The target is the protein with UniProt accession Q0ATU2: MLDKKARIRTSREYRNVFEKGKRLSGRFLIIYYVENALDNNRFGFITNKKIGMAVIRNRIKRQLRAIVREYQGQVKNKHDIVLVARAGIGKSSFEGMEKDYIAIMKKAGLFARNANKID

The starting binder is an antibody Fv: VH: QVQLVQSGAEVKKPGASVKVSCKASGYTFTSYDINWVRQATGQGLEWMGWMNPYSGNTGYAQKFQGRVTMTRNTSISTAYMELSSLRSEDTAVYYCAKDLSYYETSYFDYWGQGTTVTVSS VL: QSVLTQPPSVSAAPGQKVTISCSGSSSNIGDNYVSWYQQLPGTAPKLLIYDNDKRPSGIPDRFSGSKSGTSATLGITGLQTGDEADYYCGTWDSSLSAEYVFGGGTKLTVL

The two are predicted to dock like this:
Amino acid sequence: MLDKKARIRTSREYRNVFEKGKRLSGRFLIIYYVENALDNNRFGFITNKKIGMAVIRNRIKRQLRAIVREYQGQVKNKHDIVLVARAGIGKSSFEGMEKDYIAIMKKAGLFARNANKID
Amino acid sequence: QVQLVQSGAEVKKPGASVKVSCKASGYTFTSYDINWVRQATGQGLEWMGWMNPYSGNTGYAQKFQGRVTMTRNTSISTAYMELSSLRSEDTAVYYCAKDLSYYETSYFDYWGQGTTVTVSS
Amino acid sequence: QSVLTQPPSVSAAPGQKVTISCSGSSSNIGDNYVSWYQQLPGTAPKLLIYDNDKRPSGIPDRFSGSKSGTSATLGITGLQTGDEADYYCGTWDSSLSAEYVFGGGTKLTVL
Repeated sequence: MLDKKARIRTSREYRNVFEKGKRLSGRFLIIYYVENALDNNRFGFITNKKIGMAVIRNRIKRQLRAIVREYQGQVKNKHDIVLVARAGIGKSSFEGMEKDYIAIMKKAGLFARNANKID
Repeated sequence: QVQLVQSGAEVKKPGASVKVSCKASGYTFTSYDINWVRQATGQGLEWMGWMNPYSGNTGYAQKFQGRVTMTRNTSISTAYMELSSLRSEDTAVYYCAKDLSYYETSYFDYWGQGTTVTVSS
Repeated sequence: QSVLTQPPSVSAAPGQKVTISCSGSSSNIGDNYVSWYQQLPGTAPKLLIYDNDKRPSGIPDRFSGSKSGTSATLGITGLQTGDEADYYCGTWDSSLSAEYVFGGGTKLTVL
């Protein structure tokens, strides 16, 4: 449940991130990210049809939104960030996806130095 | 520059197995999936499956379930496709291809040179 | 039988235009994005068009793609003898066993 302001919403906005952004891949996830001209971050989520049936793709999207929401306060501002599910992600656990997200975001330099789960 | 270099031609008898290798260079091997596609002489392209080199996870075309195994060795940036219980209709050129995700789809942006596998008595 | 239907062959003279059709269904072309691959004689396929209508770097703009409903079209203008090749459309099929599917291929002859 990301705030409406923190969502990438249109196909054009998504494609801009793919065309102009940087790509970094992990075990289960790929991120594309680019600086934006806003005061805030925006997040997008992509699962293509090779991931599996719609029920599985929707479950994965919900899990990824929950992960992003948990750590969003630690993400450096002014970025559009698209999370793309990798083939085989349906076989991962929530914790596996979460660890992969943290690792990728740190490698991309998008987290503050001591990014941890917000508790 | 991206390259996918495959192992040499193979001649096999029916009932045998074949293992084709695909060595990647010019990009981070674990960051992109590898697909395998075959083409019988004078025929079209036939997709066999994908392999995620980071996780080792795979997805196979239903036609090849139970006969195909796709693996990798990440330390040498090499993907493998093994096809067992070979038949004469498995005679084909076998290609590996790099998978690039873009928006809501993916496609094969670089291909290996192909490996000819001949299955004959 | 290939899942995607292409004419087996097309031909035209140098300098002319040709189109190659690719017909599928709602679960593949209708619901997904189409790529085109060029296979020159004796070589591996090469990506020609992706995302229905985009060209990778190095592909000249005389190659174009489009999609309408469950059909896709490859257009080639200013035909050259070096364009003689087999052309394949391809896409993901979004049915229960999510698989990549190719068209049967179209042989282009430049007379």

The site is rich in basic residues, including R15, R23, K49, K50, R57, R86 and K91, with a hydrophobic patch formed by Y14, F18 and I46. Binder residues are marked HC (heavy chain) or LC (light chain) and numbered sequentially along each chain; unmarked residues belong to the target. At the start, CDR-H3 covers the patch, CDR-H1 and CDR-H2 meet the stretches around R23 and R86, and the LC reaches R15, K49 and K50.

Every structure and outcome here is computed, not measured. Each round mutates the baseline, the best design so far.

Round 1 pairs HC K98R with HC Y103W. The lysine has no steady target contact, while the tyrosine hydrogen-bonds to S11 and lies against Y14, R15, F18 and I46. Given these mutations, the model expects greatly diminished binding. No reliable pose emerges, so contacts cannot explain the loss, though tryptophan may be too bulky here. Neither mutation is kept.

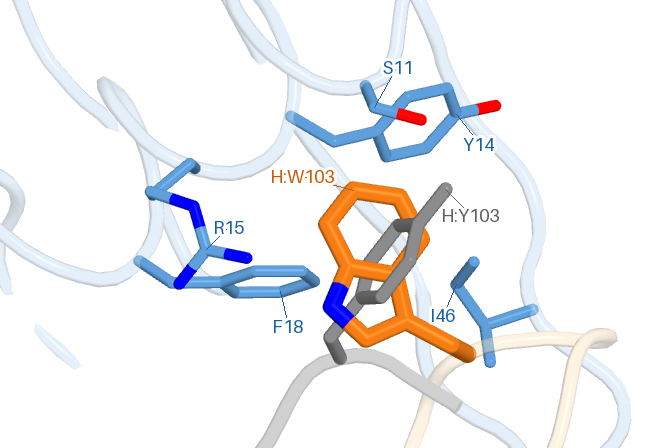
HC Y103W, with the old side chain gray, the new one orange, and target S11, Y14, R15, F18 and I46 blue. Only one of the repeated predictions is pictured each time, with dashes for its possible hydrogen bonds; the discussion ignores those that don't recur across predictions.

Round 2 combines HC K98R with HC Y54W, whose tyrosine rests on G26 and R27. With both introduced, predicted affinity falls steeply, and the baseline stays. The tryptophan touches the same residues, but HC Y102 loses its hydrogen bond to E19 and HC Y103 leaves I46, suggesting that the pair unsettles CDR-H3.

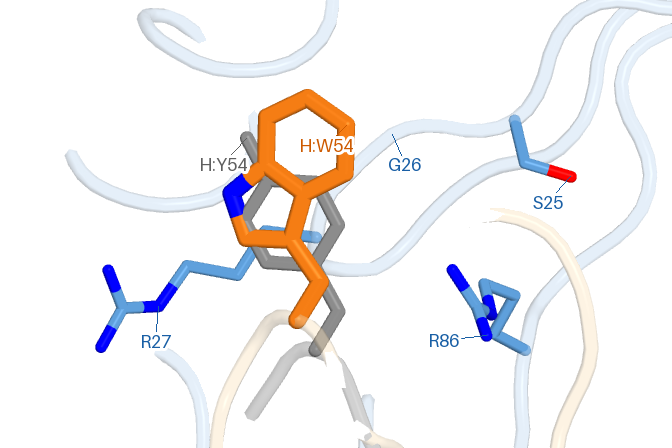
HC Y54W beside target S25, G26, R27 and R86.

Round 3 tries HC Y54D and HC N57D, replacing the ring on G26 and R27 and an asparagine hydrogen-bonded to the G88 backbone. When they enter the baseline, modelled binding declines sharply, and both are dropped. The binder cannot be placed with confidence. Even on a basic target, acids may be poor substitutes for groups that lie against backbone.

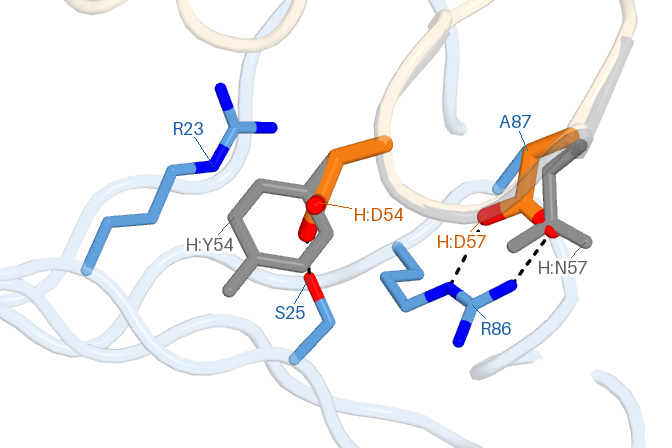
HC Y54D and HC N57D near target R23, S25, R86 and A87, with the old binder laid onto the new pose.

Round 4 joins HC K98R to HC S101E, where the serine's backbone hydrogen-bonds to target Y32. Given this pair, the model expects much weaker binding. The pose is too uncertain to show why, and the baseline stands.

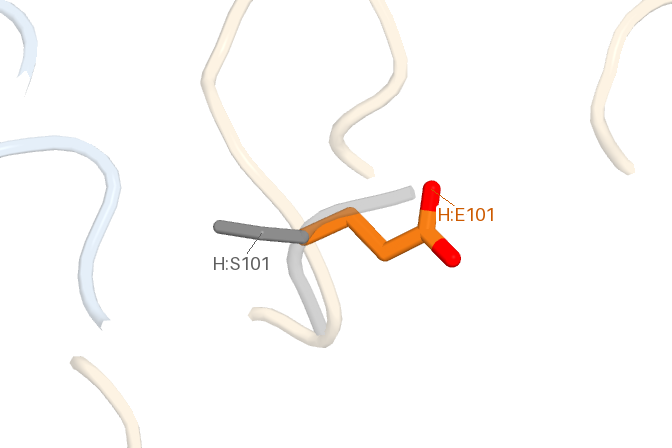
HC S101E, with the old binder laid onto the new pose and no target residue close enough to draw.

Round 5 revisits that serine with HC S101A, again alongside HC K98R. With these in place, computed affinity drops far, and the pair is discarded. There is again no trustworthy pose, and the effect of losing the hydroxyl cannot be separated from that of the arginine.

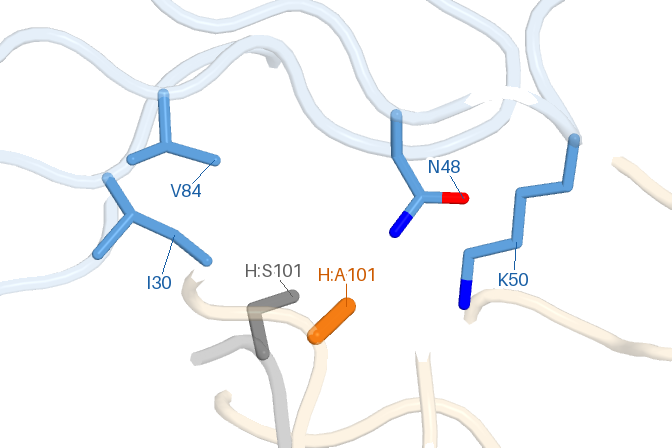
HC S101A near target I30, N48, K50 and V84.

Round 6 makes HC S31G, N57Y, K98R, L100Y and Y103F. Beforehand, the HC S31 backbone bonds to R23 and S25, HC N57 holds G88, HC K98 has no steady partner, HC L100 grazes target R23 and Y32, and HC Y103 occupies the hydrophobic patch. When the set is introduced, predicted binding improves greatly, and this becomes the baseline.

HC Y57 now spreads over F28, G88 and K91. HC F103 stays in the patch without the S11 hydrogen bond or the F18 contact, and HC Y102 gains packing against R15. HC G31 keeps only the R23 bond, while contacts at HC 98 and 100 are unchanged. Broader aromatic packing may explain the gain, but no mutation is isolated. HC K98R, present in several losing designs, is evidently tolerable in this company.

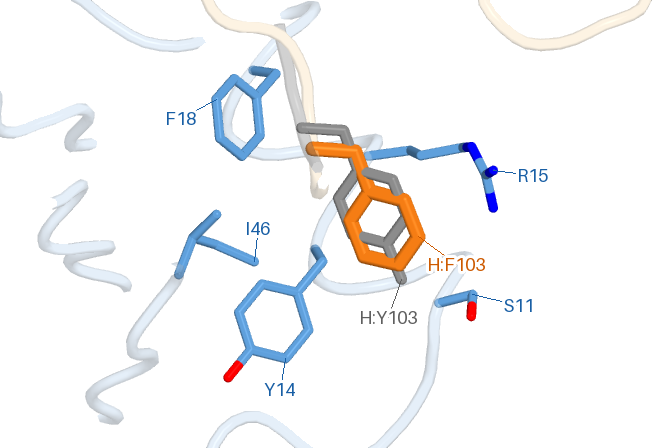
HC Y103F among target S11, Y14, R15, F18 and I46.

Round 7 brings HC N52D, Y54W and D99Q. The asparagine bonds to the backbones of R27 and A87, the tyrosine covers G26 and R27, and the aspartate forms a salt bridge with K50. Given these changes, the model expects severely diminished binding, so none is kept. No dependable pose is available, but chemistry suggests two costs: aspartate lacks asparagine's side-chain hydrogen-bond donor, and glutamine lacks the charge that pairs with K50.

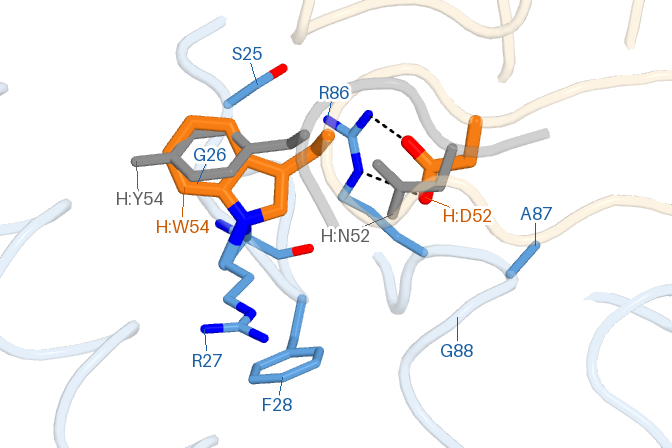
HC Y54W and HC N52D near target G26, R27, R86 and A87.

Round 8 tests HC Y57E and HC F103Y, replacing the ring on F28, G88 and K91 and the ring on S11, Y14, R15 and I46. With both introduced, predicted affinity falls heavily, and the baseline remains. HC E57 gains a salt bridge to K91 but loses F28, and HC Y103 trades S11 and R15 for F18. The new charge pair seemingly fails to offset the disturbed packing.

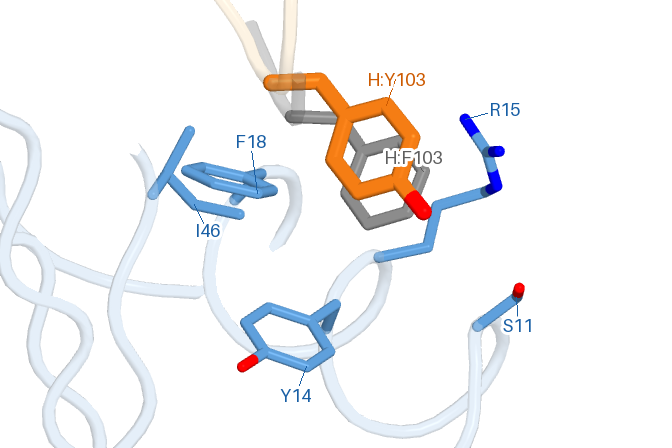
HC F103Y beside target S11, Y14, R15, F18 and I46.

Round 9 repeats HC F103Y in the patch, now with LC E99G, whose glutamate has no lasting target contact. When these enter the baseline, modelled binding probably declines, and they are set aside. The tyrosine touches what phenylalanine did, the glycine makes no steady contact, and LC N32 settles against K49. These contacts do not explain a loss.

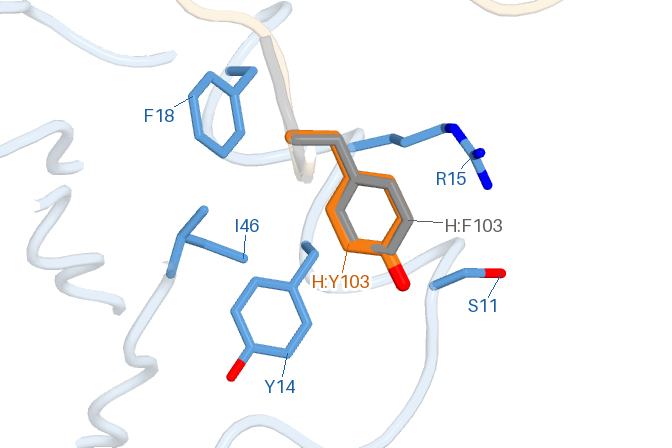
HC F103Y with target S11, Y14, R15, F18 and I46.

Round 10 combines HC Y57E, S101D and T105A with LC N32T. HC Y57 covers F28, G88 and K91, the HC S101 backbone bonds to target Y32, HC T105 brushes N48, and LC N32 brushes K49. Given this set, the model expects slightly improved binding, and it becomes the baseline.

HC D101 keeps the backbone bond, adds a salt bridge to K50 and rests against V84. HC E57 pairs with K91, while HC A105 and LC T32 remain marginal. Better charge matching is a plausible reason. Note that HC Y57E has now appeared in both a loss and a gain.

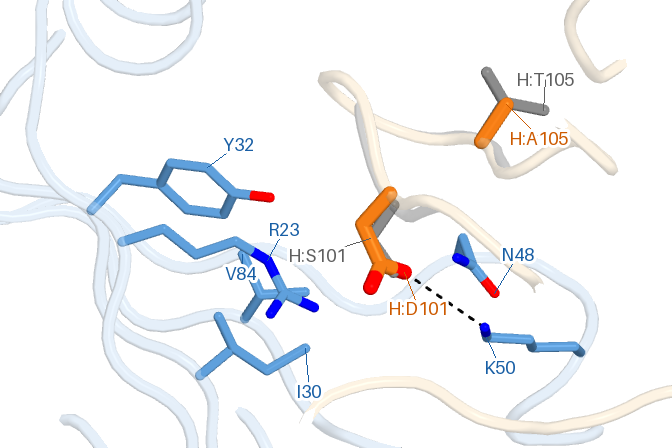
HC S101D and HC T105A near target R23, Y32, N48, K50 and V84.

Round 11 applies HC T58S, HC F103Y and LC S94D. The threonine skims K91, the phenylalanine sits in the patch, and the serine leans on K49. With these introduced, predicted affinity holds about steady, so the baseline is unchanged. LC D94 forms salt bridges with K49 and R57, but HC E57 loses its packing against G88 and K91. Gains and losses may cancel.

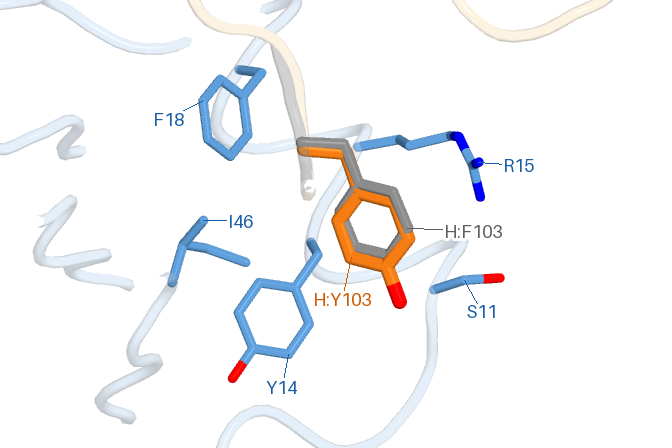
HC F103Y facing target S11, Y14, R15, F18 and I46.

Round 12 pairs LC S94D, beside K49, with LC K54R, whose lysine lies near the like-charged R15. When both are introduced, computed binding stays about level, and neither is kept. LC D94 again bridges to K49 and R57, and LC R54 reaches E19 but remains near R15. LC D31 loses its backbone bond to K49. Surface salt bridges may do little more than repay the cost of shedding water.

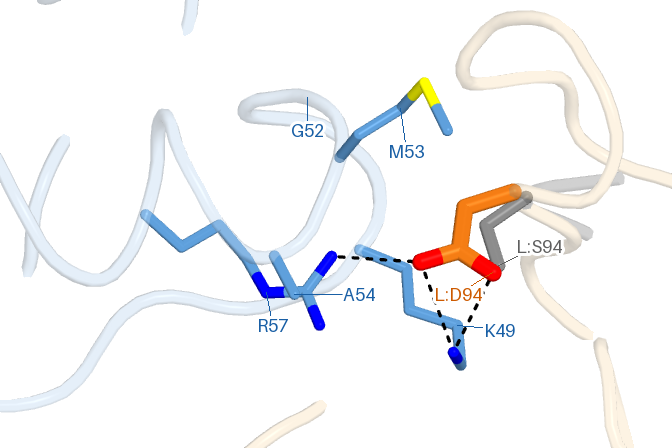
LC S94D near target K49, G52, M53, A54 and R57.

Round 13 makes HC T30W and HC F103Q. The threonine bonds to R86 through its backbone, and the phenylalanine contacts S11, Y14, R15 and I46. Given the pair, the model expects far weaker binding, and the baseline stands. HC W30 retains the backbone bond, but HC Q103 touches only F18, and packing against V84, R86 and K91 loosens elsewhere. Losing the ring from the patch is the likelier cause, though it is not tested alone.

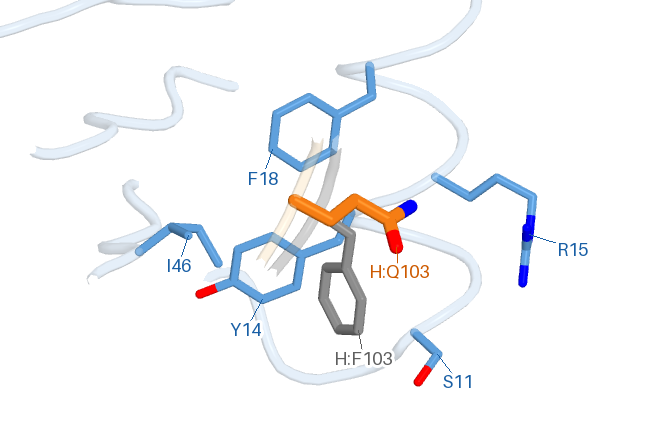
HC F103Q among target S11, Y14, R15, F18 and I46.

Round 14 tries HC S55A, HC T58S and LC S94D, at positions that respectively rest on R27, graze K91 and lean on K49. With these in place, predicted affinity rises slightly, giving a new baseline. HC A55 adds a backbone hydrogen bond to R27 and contact with F28, which HC E57 now also reaches. The HC S58 backbone bonds to K91, and LC D94 bridges to K49 and R57. Because the latter two mutations also appear in the neutral round 11, a closer fit around HC A55 may matter, but that round also differs at HC 103.

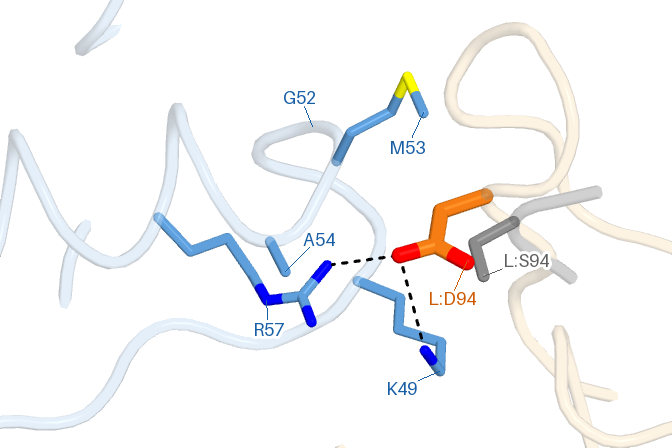
LC S94D beside target K49, G52, M53, A54 and R57.

Round 15 introduces HC E104W and LC N28W. The glutamate only just reaches I46 and N48, and the asparagine only just reaches K49. When the tryptophans enter the baseline, modelled binding declines slightly, and they are dropped. HC W104 lies against Y14 and I46, and the LC W28 backbone bonds to K49. However, HC F103 exchanges I46 for F18, and HC Y102 loses packing against R15 and E19. The added CDR-H3 ring may be competing with its neighbours.

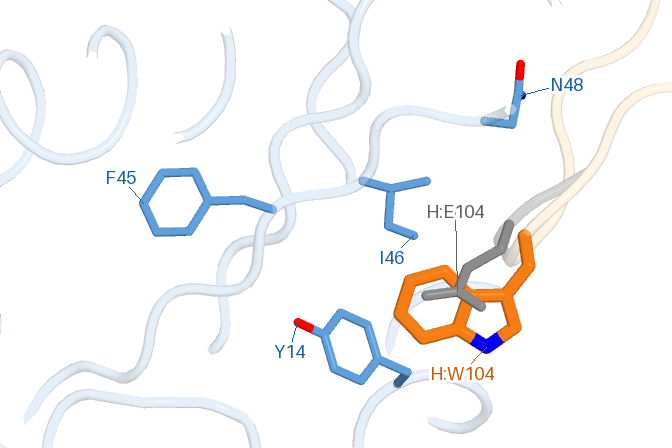
HC E104W near target Y14, F45, I46 and N48.

The best design overall comes from round 14 and is predicted to bind far better than the start. It carries HC S31G, S55A, N57E, T58S, K98R, L100Y, S101D, Y103F and T105A, with LC N32T and S94D.

Its sequence is: VH: QVQLVQSGAEVKKPGASVKVSCKASGYTFTGYDINWVRQATGQGLEWMGWMNPYAGESGYAQKFQGRVTMTRNTSISTAYMELSSLRSEDTAVYYCARDYDYFEASYFDYWGQGTTVTVSS VL: QSVLTQPPSVSAAPGQKVTISCSGSSSNIGDTYVSWYQQLPGTAPKLLIYDNDKRPSGIPDRFSGSKSGTSATLGITGLQTGDEADYYCGTWDDSLSAEYVFGGGTKLTVL

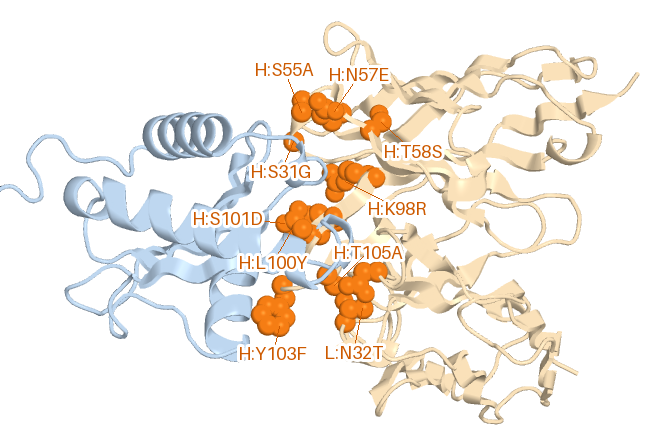
The whole final complex, with the target pale blue, the binder pale orange, and side chains that differ from the start as orange spheres.

Against this target, the predictions favor an aromatic core flanked by well-placed acids. HC Y102 and HC F103 supply the core, on the helix from S11 to E19 and the neighbouring I46. Phenylalanine is the safest choice at HC 103, with tyrosine tolerated in some settings. Among the acids, HC D33 pairs with R86, HC E57 with K91, HC D99 with K50, and HC D101 with K50 or, in the final model, R23. LC D51 meets R15, and LC D31 and LC D94 share K49.

Along the loops at R27 and A87, the predictions favor a close, largely neutral fit: aromatic rings at HC W50 and HC Y54, a hydrogen-bonding amide at HC N52, and a small side chain at HC A55. They disfavor designs with tryptophan or glutamine at HC 103, tryptophan or aspartate at HC 54, or the joint loss of HC N52 and HC D99, and mildly disfavor extra bulk at HC 104. Each warning comes from combined mutations. Overall, the predictions favor preserving the existing packing over adding a salt bridge or a larger ring at its expense.